# Substitutions in a minibinder directed against a bacterial DUF6504 domain-containing protein

Target, a DUF6504 domain-containing protein: MAGDTREKFVSEPLHPVPGTADPAALSRGEPGLPGKFIWRGKEYVVKCVLESWKSSDLSCGELYLRRHWFRVETEDRLNITLYCLRQAGGSARSRKNRWWVYSFREES

Starting minibinder: GELLMKFIHKGWTILIEAEDGLYHSFMEKKGHPRVKSNDPYPTEYYTVYKVRKKAKEWLDWYIETYLQ

Here is the predicted structure of the unmutated complex.
Amino acid sequence: MAGDTREKFVSEPLHPVPGTADPAALSRGEPGLPGKFIWRGKEYVVKCVLESWKSSDLSCGELYLRRHWFRVETEDRLNITLYCLRQAGGSARSRKNRWWVYSFREES
Amino acid sequence: GELLMKFIHKGWTILIEAEDGLYHSFMEKKGHPRVKSNDPYPTEYYTVYKVRKKAKEWLDWYIETYLQ
């Protein structure tokens, strides 16, 4: 089997490094994608955004749960799919954490 | 858009406006770029008072996440 570059799915919180988000995006109402974030106790630096998109979950009652998705490449060559919950969810977990790693793979 | 509320929370000014069937909230503080919360709230399903509560919650999260 060639080196394992398959997508790994995790659904784990990440924590932005303060001061690294683009203030212009925040002023426009876009998610403040951090330039750096902590995940699994390690700091990652976003090298580039490969794609972004939005989705919604219609099962959430009064307001659809909305996610803003990013696929990024880090400086250490990780491809990470992450998302921001646009509004606080109803659970304690989603009220405390709005930024999540959905999946990742190593760049070849 | 039409300004409906303006209030102070944790030293920030929060503005709630209505435009095209949606409530929008903005956060302003001296020395900080203006920010806008991500998603607007449809006026069909939310009162401005519920949006005020959501704006305060969003600002608390924003401060903790991006400024601390």
């Amino acid at each position: 089997m060639a080196g394992d570059t398959r997508e790994k799915f995790v659904s784990e919180p990440l924590h932005p490094v303060p001061g690294t988000a683009d203030p212009a995006a925040l002023s426009r109402g876009e998610p403040g994608l951090p330039g750096k974030f902590i995940w699994r106790g390690k700091e990652y630096v976003v090298k580039c955004v490969l794609e972004s998109w939005k989705s919604s979950d219609l099962s959430c009652g009064e307001l659809y749960l909305r996610r803003h998705w990013f696929r990024v490449e880090t400086e250490d060559r990780l491809n990470i799919t992450l998302y921001c919950l646009r509004q606080a969810g109803g659970s304690a977990r989603s009220r405390k954490n709005r930024w999540w790693v959905y999946s990742f793979r190593e760049e070849s | 858009g039409e300004l409906l509320m303006k209030f102070i929370h944790k030293g920030w000014t929060i503005l709630i406006e209505a435009e095209d069937g949606l409530y929008h909230s903005f956060m302003e503080k001296k020395g900080h770029p203006r920010v806008k919360s991500n998603d607007p709230y449809p006026t069909e399903y939310y009162t401005v008072y519920k949006v005020r509560k959501k704006a305060k919650e969003w600002l608390d999260w924003y401060i903790e996440t991006y400024l601390q």

All structures and effects on binding described here were computed, and are best read as plausible estimates rather than measurements.

## 1. Asn38Gln/Trp61Tyr

With Asn38Gln/Trp61Tyr, the binder was predicted to grip the target better than its parent, here the starting design. Loop residue Gln38 kept a hydrogen bond to target Arg86, and helical Tyr61 lay against target Arg98, as tryptophan had. Binder Asp39 lost its salt bridge to Arg86, and the contacts did not explain the gain. This variant became the parent.

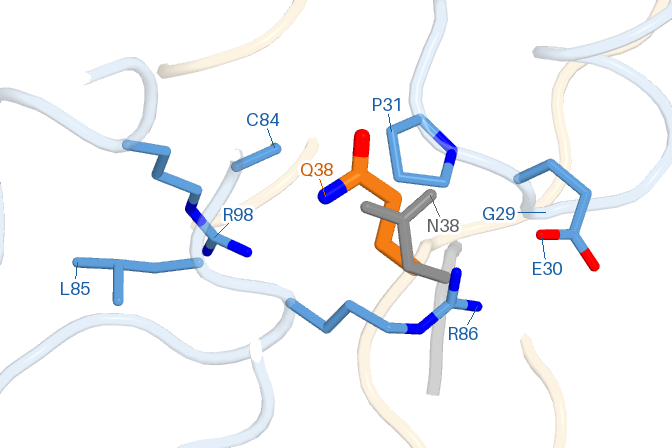
Asn38Gln near target Leu85, Arg86 and Arg98, with the old side chain gray, the new one orange and target residues blue. Throughout, dashed lines are the polar contacts of just the one model drawn; some don't hold up in repeat predictions, and the text doesn't count them.

## 2. Asp39Met

The Asp39Met variant showed far poorer predicted binding, with no reliable placement on the target, and was discarded. In the parent, this loop aspartate rested against target Gln87. Methionine removed a negative charge near several target arginines, which probably suited this basic patch poorly.

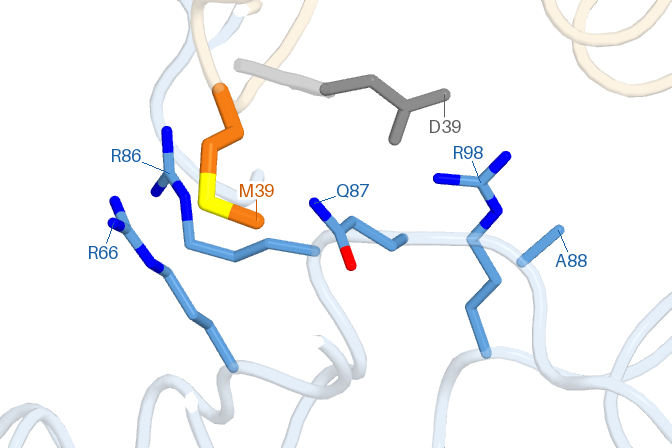
Asp39Met, overlaid on the parent's pose, near target Arg66, Arg86, Gln87 and Arg98.

## 3. Lys36Phe

The predicted outcome of Lys36Phe was a large loss of engagement, and the parent was kept. Loop residue Lys36 had formed a main-chain hydrogen bond with target Leu26 and lain along Arg28 and Gly29. Phenylalanine could in principle make the same bond, so the uncertain docking suggested that lysine's flexible, charged side chain also mattered.

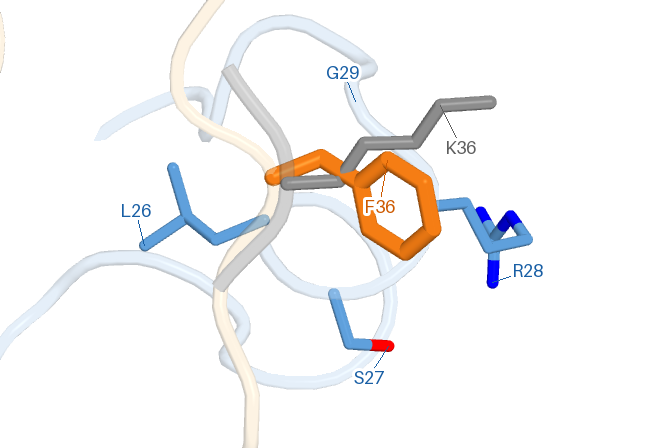
Lys36Phe, overlaid on the parent's pose, beside target Leu26, Arg28 and Gly29.

## 4. Tyr66Trp

Given Tyr66Trp, predicted binding dropped sharply, leaving no dependable pose, and the variant was rejected. Helical Tyr66 had contacted target Ala21 and Leu26 and hydrogen-bonded to Trp99 and the Gly19 backbone. Tryptophan is larger and lacks the hydroxyl, so the site probably required tyrosine's particular shape and polar tip.

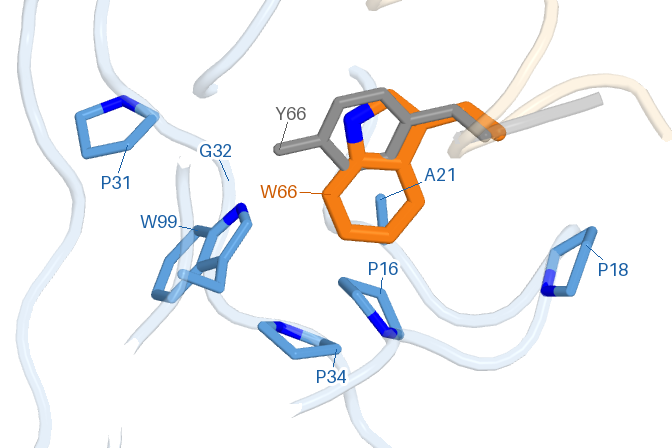
Tyr66Trp among target Ala21, Pro31, Gly32 and Trp99.

## 5. Gln38Gly

Modelled binding with Gln38Gly worsened greatly, and the parent stood. Gln38 had hydrogen-bonded to target Arg86, whereas the variant could not be positioned with confidence. Removing the side chain may have both emptied this site and loosened the binder's loop.

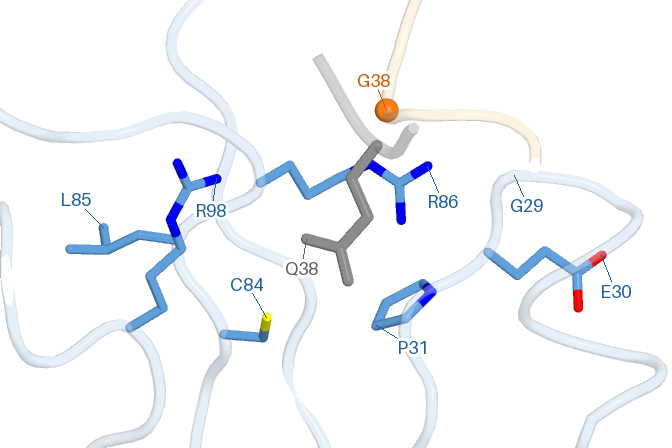
Gln38Gly near target Cys84, Leu85 and Arg86.

## 6. Tyr62Phe/Thr65Val

With Tyr62Phe/Thr65Val, the binder was expected to grip the target less well, and neither substitution was kept. In the helix, Phe62 met target Leu26 more fully than tyrosine had, and Val65 retained threonine's contact with target Pro16. Binder Asp39 regained its salt bridge to Arg86, while binder Pro33 left target Pro23. Each substitution removed a hydroxyl, but the loss could not be assigned to either.

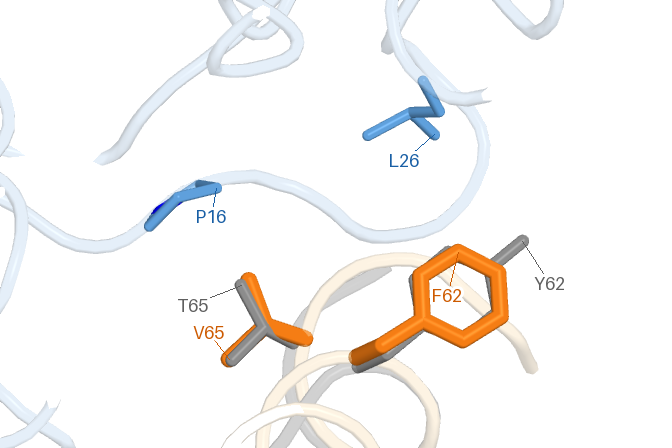
Tyr62Phe and Thr65Val with target Leu26 and Pro16.

## 7. Ser37Asn/Tyr61Met

The Ser37Asn/Tyr61Met variant showed much weaker predicted binding and was set aside without a trustworthy pose. Loop residue Ser37 had only grazed target Gly29, while Tyr61 had lain against target Arg98. Losing an aromatic partner for arginine was a plausible cause, although asparagine might also have disturbed the loop.

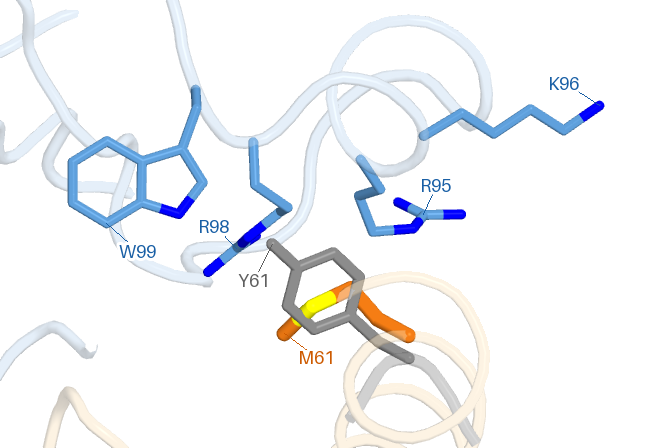
Tyr61Met near target Arg98 and Trp99.

## 8. Ser37Leu/Gln38Arg

For Ser37Leu/Gln38Arg, the computed outcome was a severe loss, with no settled binding mode, so the parent remained. Leucine added bulk where serine had brushed target Gly29, and arginine placed a positive charge where glutamine had bonded to target Arg86. Crowding or repulsion could have been responsible.

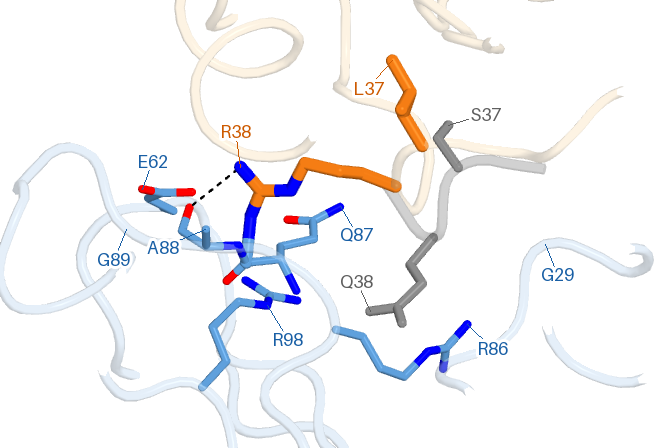
Ser37Leu and Gln38Arg near target Gly29, Arg86 and Arg98.

## 9. Pro40Ser

Given Pro40Ser, predicted binding rose markedly, and this variant became the parent. The loop position itself made little contact: proline had skimmed target Arg66, and serine skimmed Arg86 and Gln87. However, binder Gln38 gained hydrogen bonds to the backbone of target Leu85 and Arg86, and binder Tyr62 settled against Leu26, although Pro33 lost its contact with Pro23. Releasing proline's backbone constraint probably let the loop seat Gln38 better.

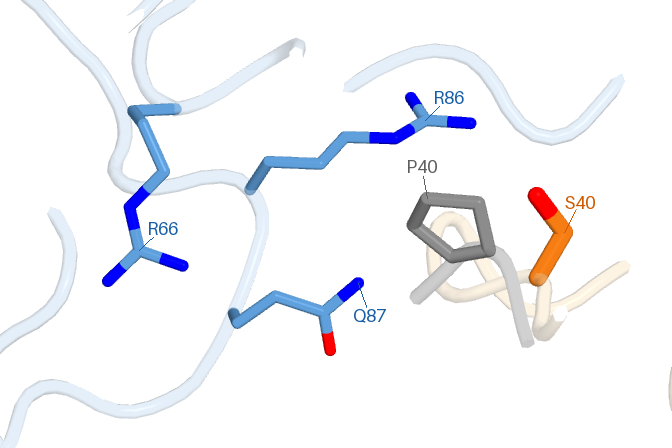
Pro40Ser near target Arg66, Arg86 and Gln87.

## 10. Lys36Ser/Tyr61Ile

Predicted binding with Lys36Ser/Tyr61Ile deteriorated steeply, the pose became uncertain, and the pair was dropped. Serine shortened the side chain that had run along target Arg28 and Gly29. Isoleucine replaced a tyrosine that now both contacted target Arg98 and hydrogen-bonded to Trp99. Either change might have sufficed.

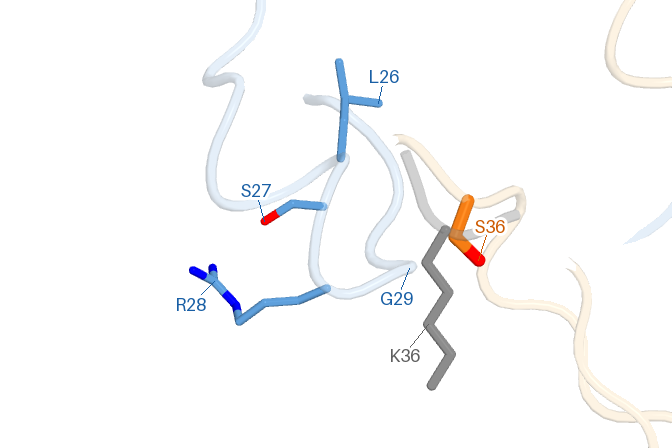
Lys36Ser, overlaid on the parent's pose, beside target Leu26, Arg28 and Gly29.

## 11. Asp39Trp

With Asp39Trp, the binder was predicted to hold the target far less well, and aspartate was retained. In this parent, Asp39 formed a salt bridge with target Arg98, which a bulky, neutral indole could not replace. As with methionine, no credible complex emerged, suggesting a need for a small acidic residue.

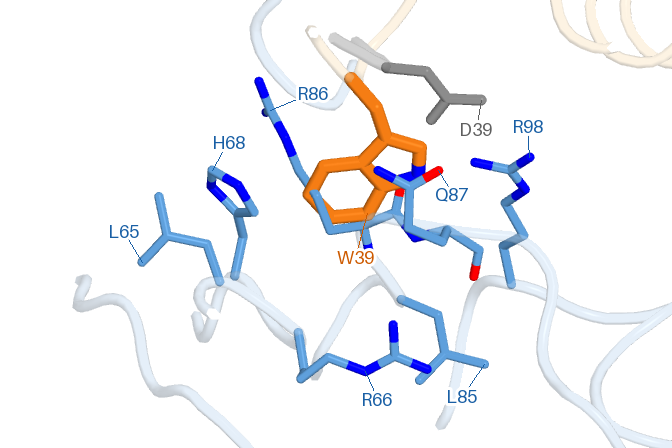
Asp39Trp, overlaid on the parent's pose, near target Arg66, Arg86 and Arg98.

## 12. His32Tyr/Leu67Phe

The His32Tyr/Leu67Phe variant showed better predicted binding and became the parent. Neither histidine nor tyrosine at loop position 32 made a persistent target contact, and Phe67, just beyond the helix, touched target Pro18 as lightly as leucine had. Binder Tyr62 loosened from target Leu26. These contacts left the improvement unexplained.

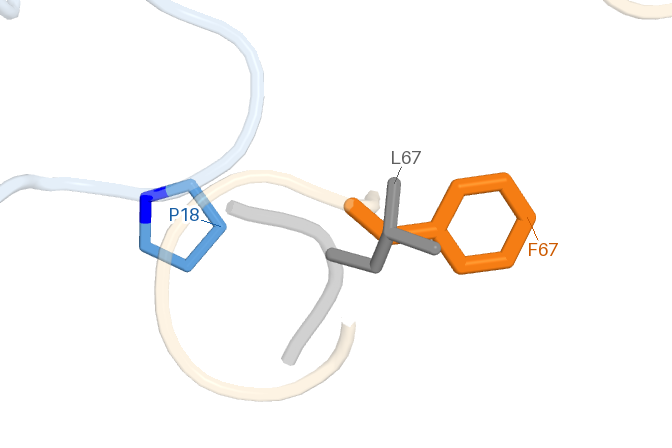
Leu67Phe beside target Pro18.

## 13. Lys30Glu/Gln38Phe

The modelled outcome of Lys30Glu/Gln38Phe was a heavy loss, without a convincing pose, and the parent was unchanged. Loop residue Lys30 had no lasting target contact, whereas Gln38 had bonded to the backbone of target Leu85 and Arg86. Phenylalanine's side chain cannot form such bonds, making it the likelier cause, though the charge reversal was not tested separately.

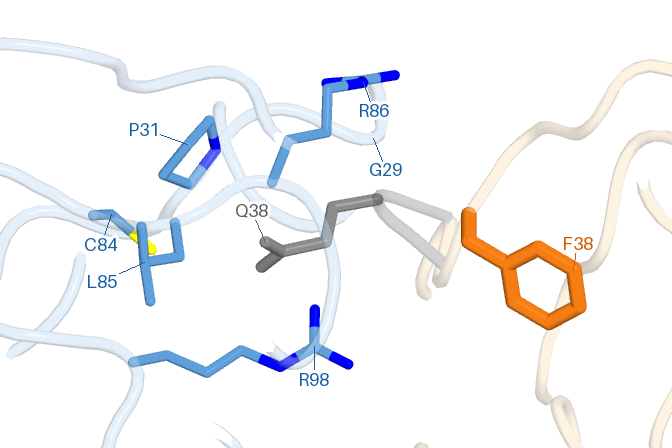
Gln38Phe, overlaid on the parent's pose, near target Leu85 and Arg86.

## 14. Gln38Lys/Tyr66Gln

Given Gln38Lys/Tyr66Gln, expected binding fell drastically, and the variant, whose placement was unresolved, was rejected. Lysine exchanged a neutral amide for a positive charge beside target Arg86. Glutamine removed the ring that had fitted against target Ala21, Leu26 and Gly32, in a residue hydrogen-bonded to Gly32 and Trp99. Two likely anchors were thus altered together.

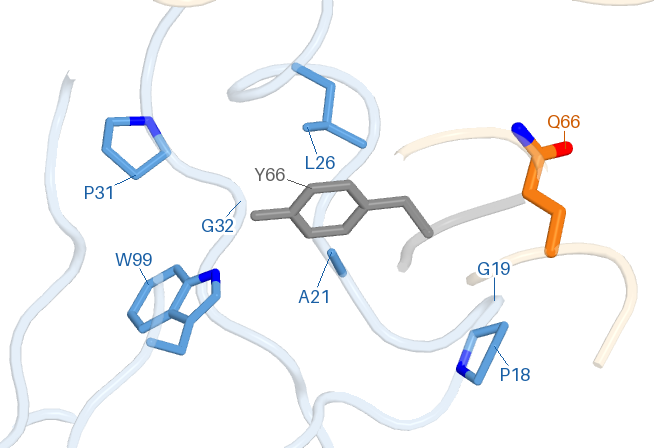
Tyr66Gln, overlaid on the parent's pose, among target Ala21, Leu26, Gly32 and Trp99.

## 15. Tyr61Ser/Thr65Asn

Computed binding with Tyr61Ser/Thr65Asn worsened substantially, no pose was well supported, and the parent was kept. Serine removed the ring lying against target Arg98, while asparagine replaced the threonine touching target Pro16. Both plausibly reduced packing along the helix, but their effects could not be separated.

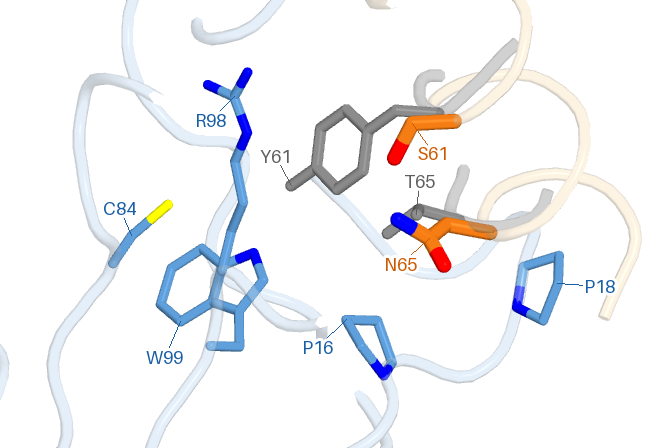
Tyr61Ser and Thr65Asn, overlaid on the parent's pose, near target Arg98 and Pro16.

## 16. Lys36Glu/Asp39Glu

With Lys36Glu/Asp39Glu, the predicted grip was far weaker and the docking unreliable, so neither change was adopted. Glu36 reversed the charge alongside target Arg28 and Gly29, and Glu39 lengthened the acid paired with target Arg98. Negative charge near arginines was apparently insufficient in itself, although Glu39 alone might have been tolerated.

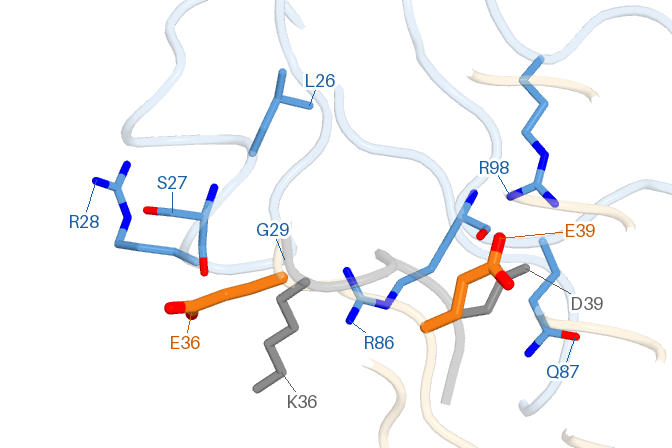
Lys36Glu and Asp39Glu, overlaid on the parent's pose, near target Arg28, Gly29 and Arg98.

## 17. Tyr62Ser

The Tyr62Ser variant showed poorer predicted binding and was not carried forward. Tyrosine had only brushed target Leu26, and serine made no consistent contact. Binder Phe67 now met Leu26 and Pro33 met Pro23, but Gln38 lost its bond to target Leu85 and Asp39 its salt bridge to Arg98. Tyr62 may therefore have supported the interface indirectly.

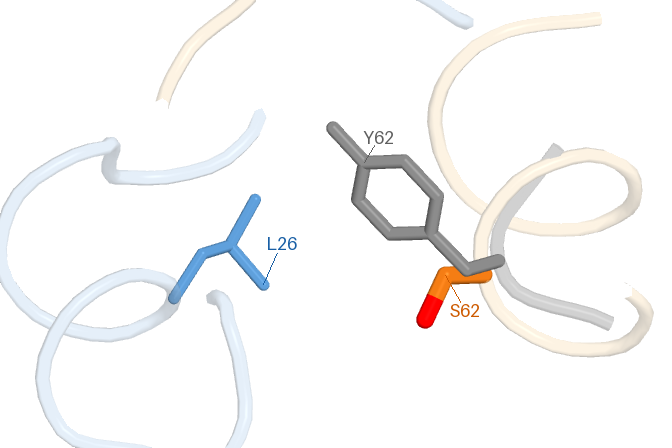
Tyr62Ser beside target Leu26.

## Final design and requirements of the target

The best design was variant 12, which carried His32Tyr/Asn38Gln/Pro40Ser/Trp61Tyr/Leu67Phe. It had a confidently modelled interface and far better predicted binding than the starting design.

Final minibinder: GELLMKFIHKGWTILIEAEDGLYHSFMEKKGYPRVKSQDSYPTEYYTVYKVRKKAKEWLDYYIETYFQ

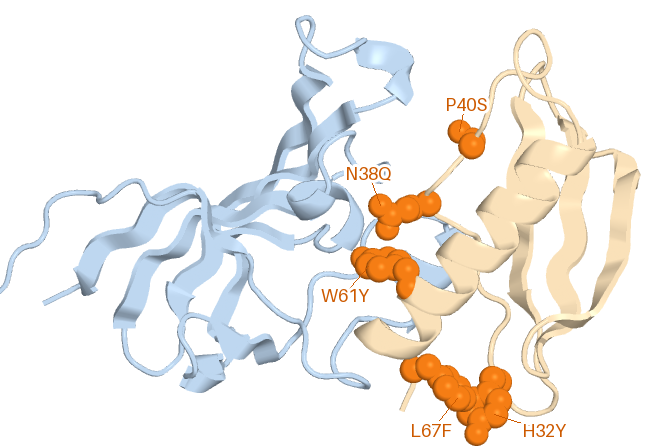
The final complex, with the target pale blue, the binder pale orange and side chains differing from the start shown as orange spheres.

The predictions favored an interface carried by one binder loop and the helix. In the loop, they favored Val35 against target Leu26, flexible Lys36 along Leu26, Arg28 and Gly29, and Pro42 against Leu63. Gln38 offered a neutral amide to the backbone of target Leu85 and Arg86, and Asp39 a short acid to Arg98. Serine was preferred to proline at position 40, probably because it helped the loop to seat.

In the helix, the predictions favored an aromatic residue at 61 against target Arg98, tyrosine at 62 and threonine at 65 beside Pro16. Tyr66 combined packing against target Ala21, Leu26 and Gly32 with hydrogen bonds to Gly19, Gly32 and Trp99.

Single substitutions argued against phenylalanine at 36, glycine at 38, large hydrophobic residues at 39, serine at 62 and tryptophan at 66. Larger residues at 37, positive or aromatic residues at 38 and non-aromatic residues at 61 were also disfavored, though only in paired substitutions.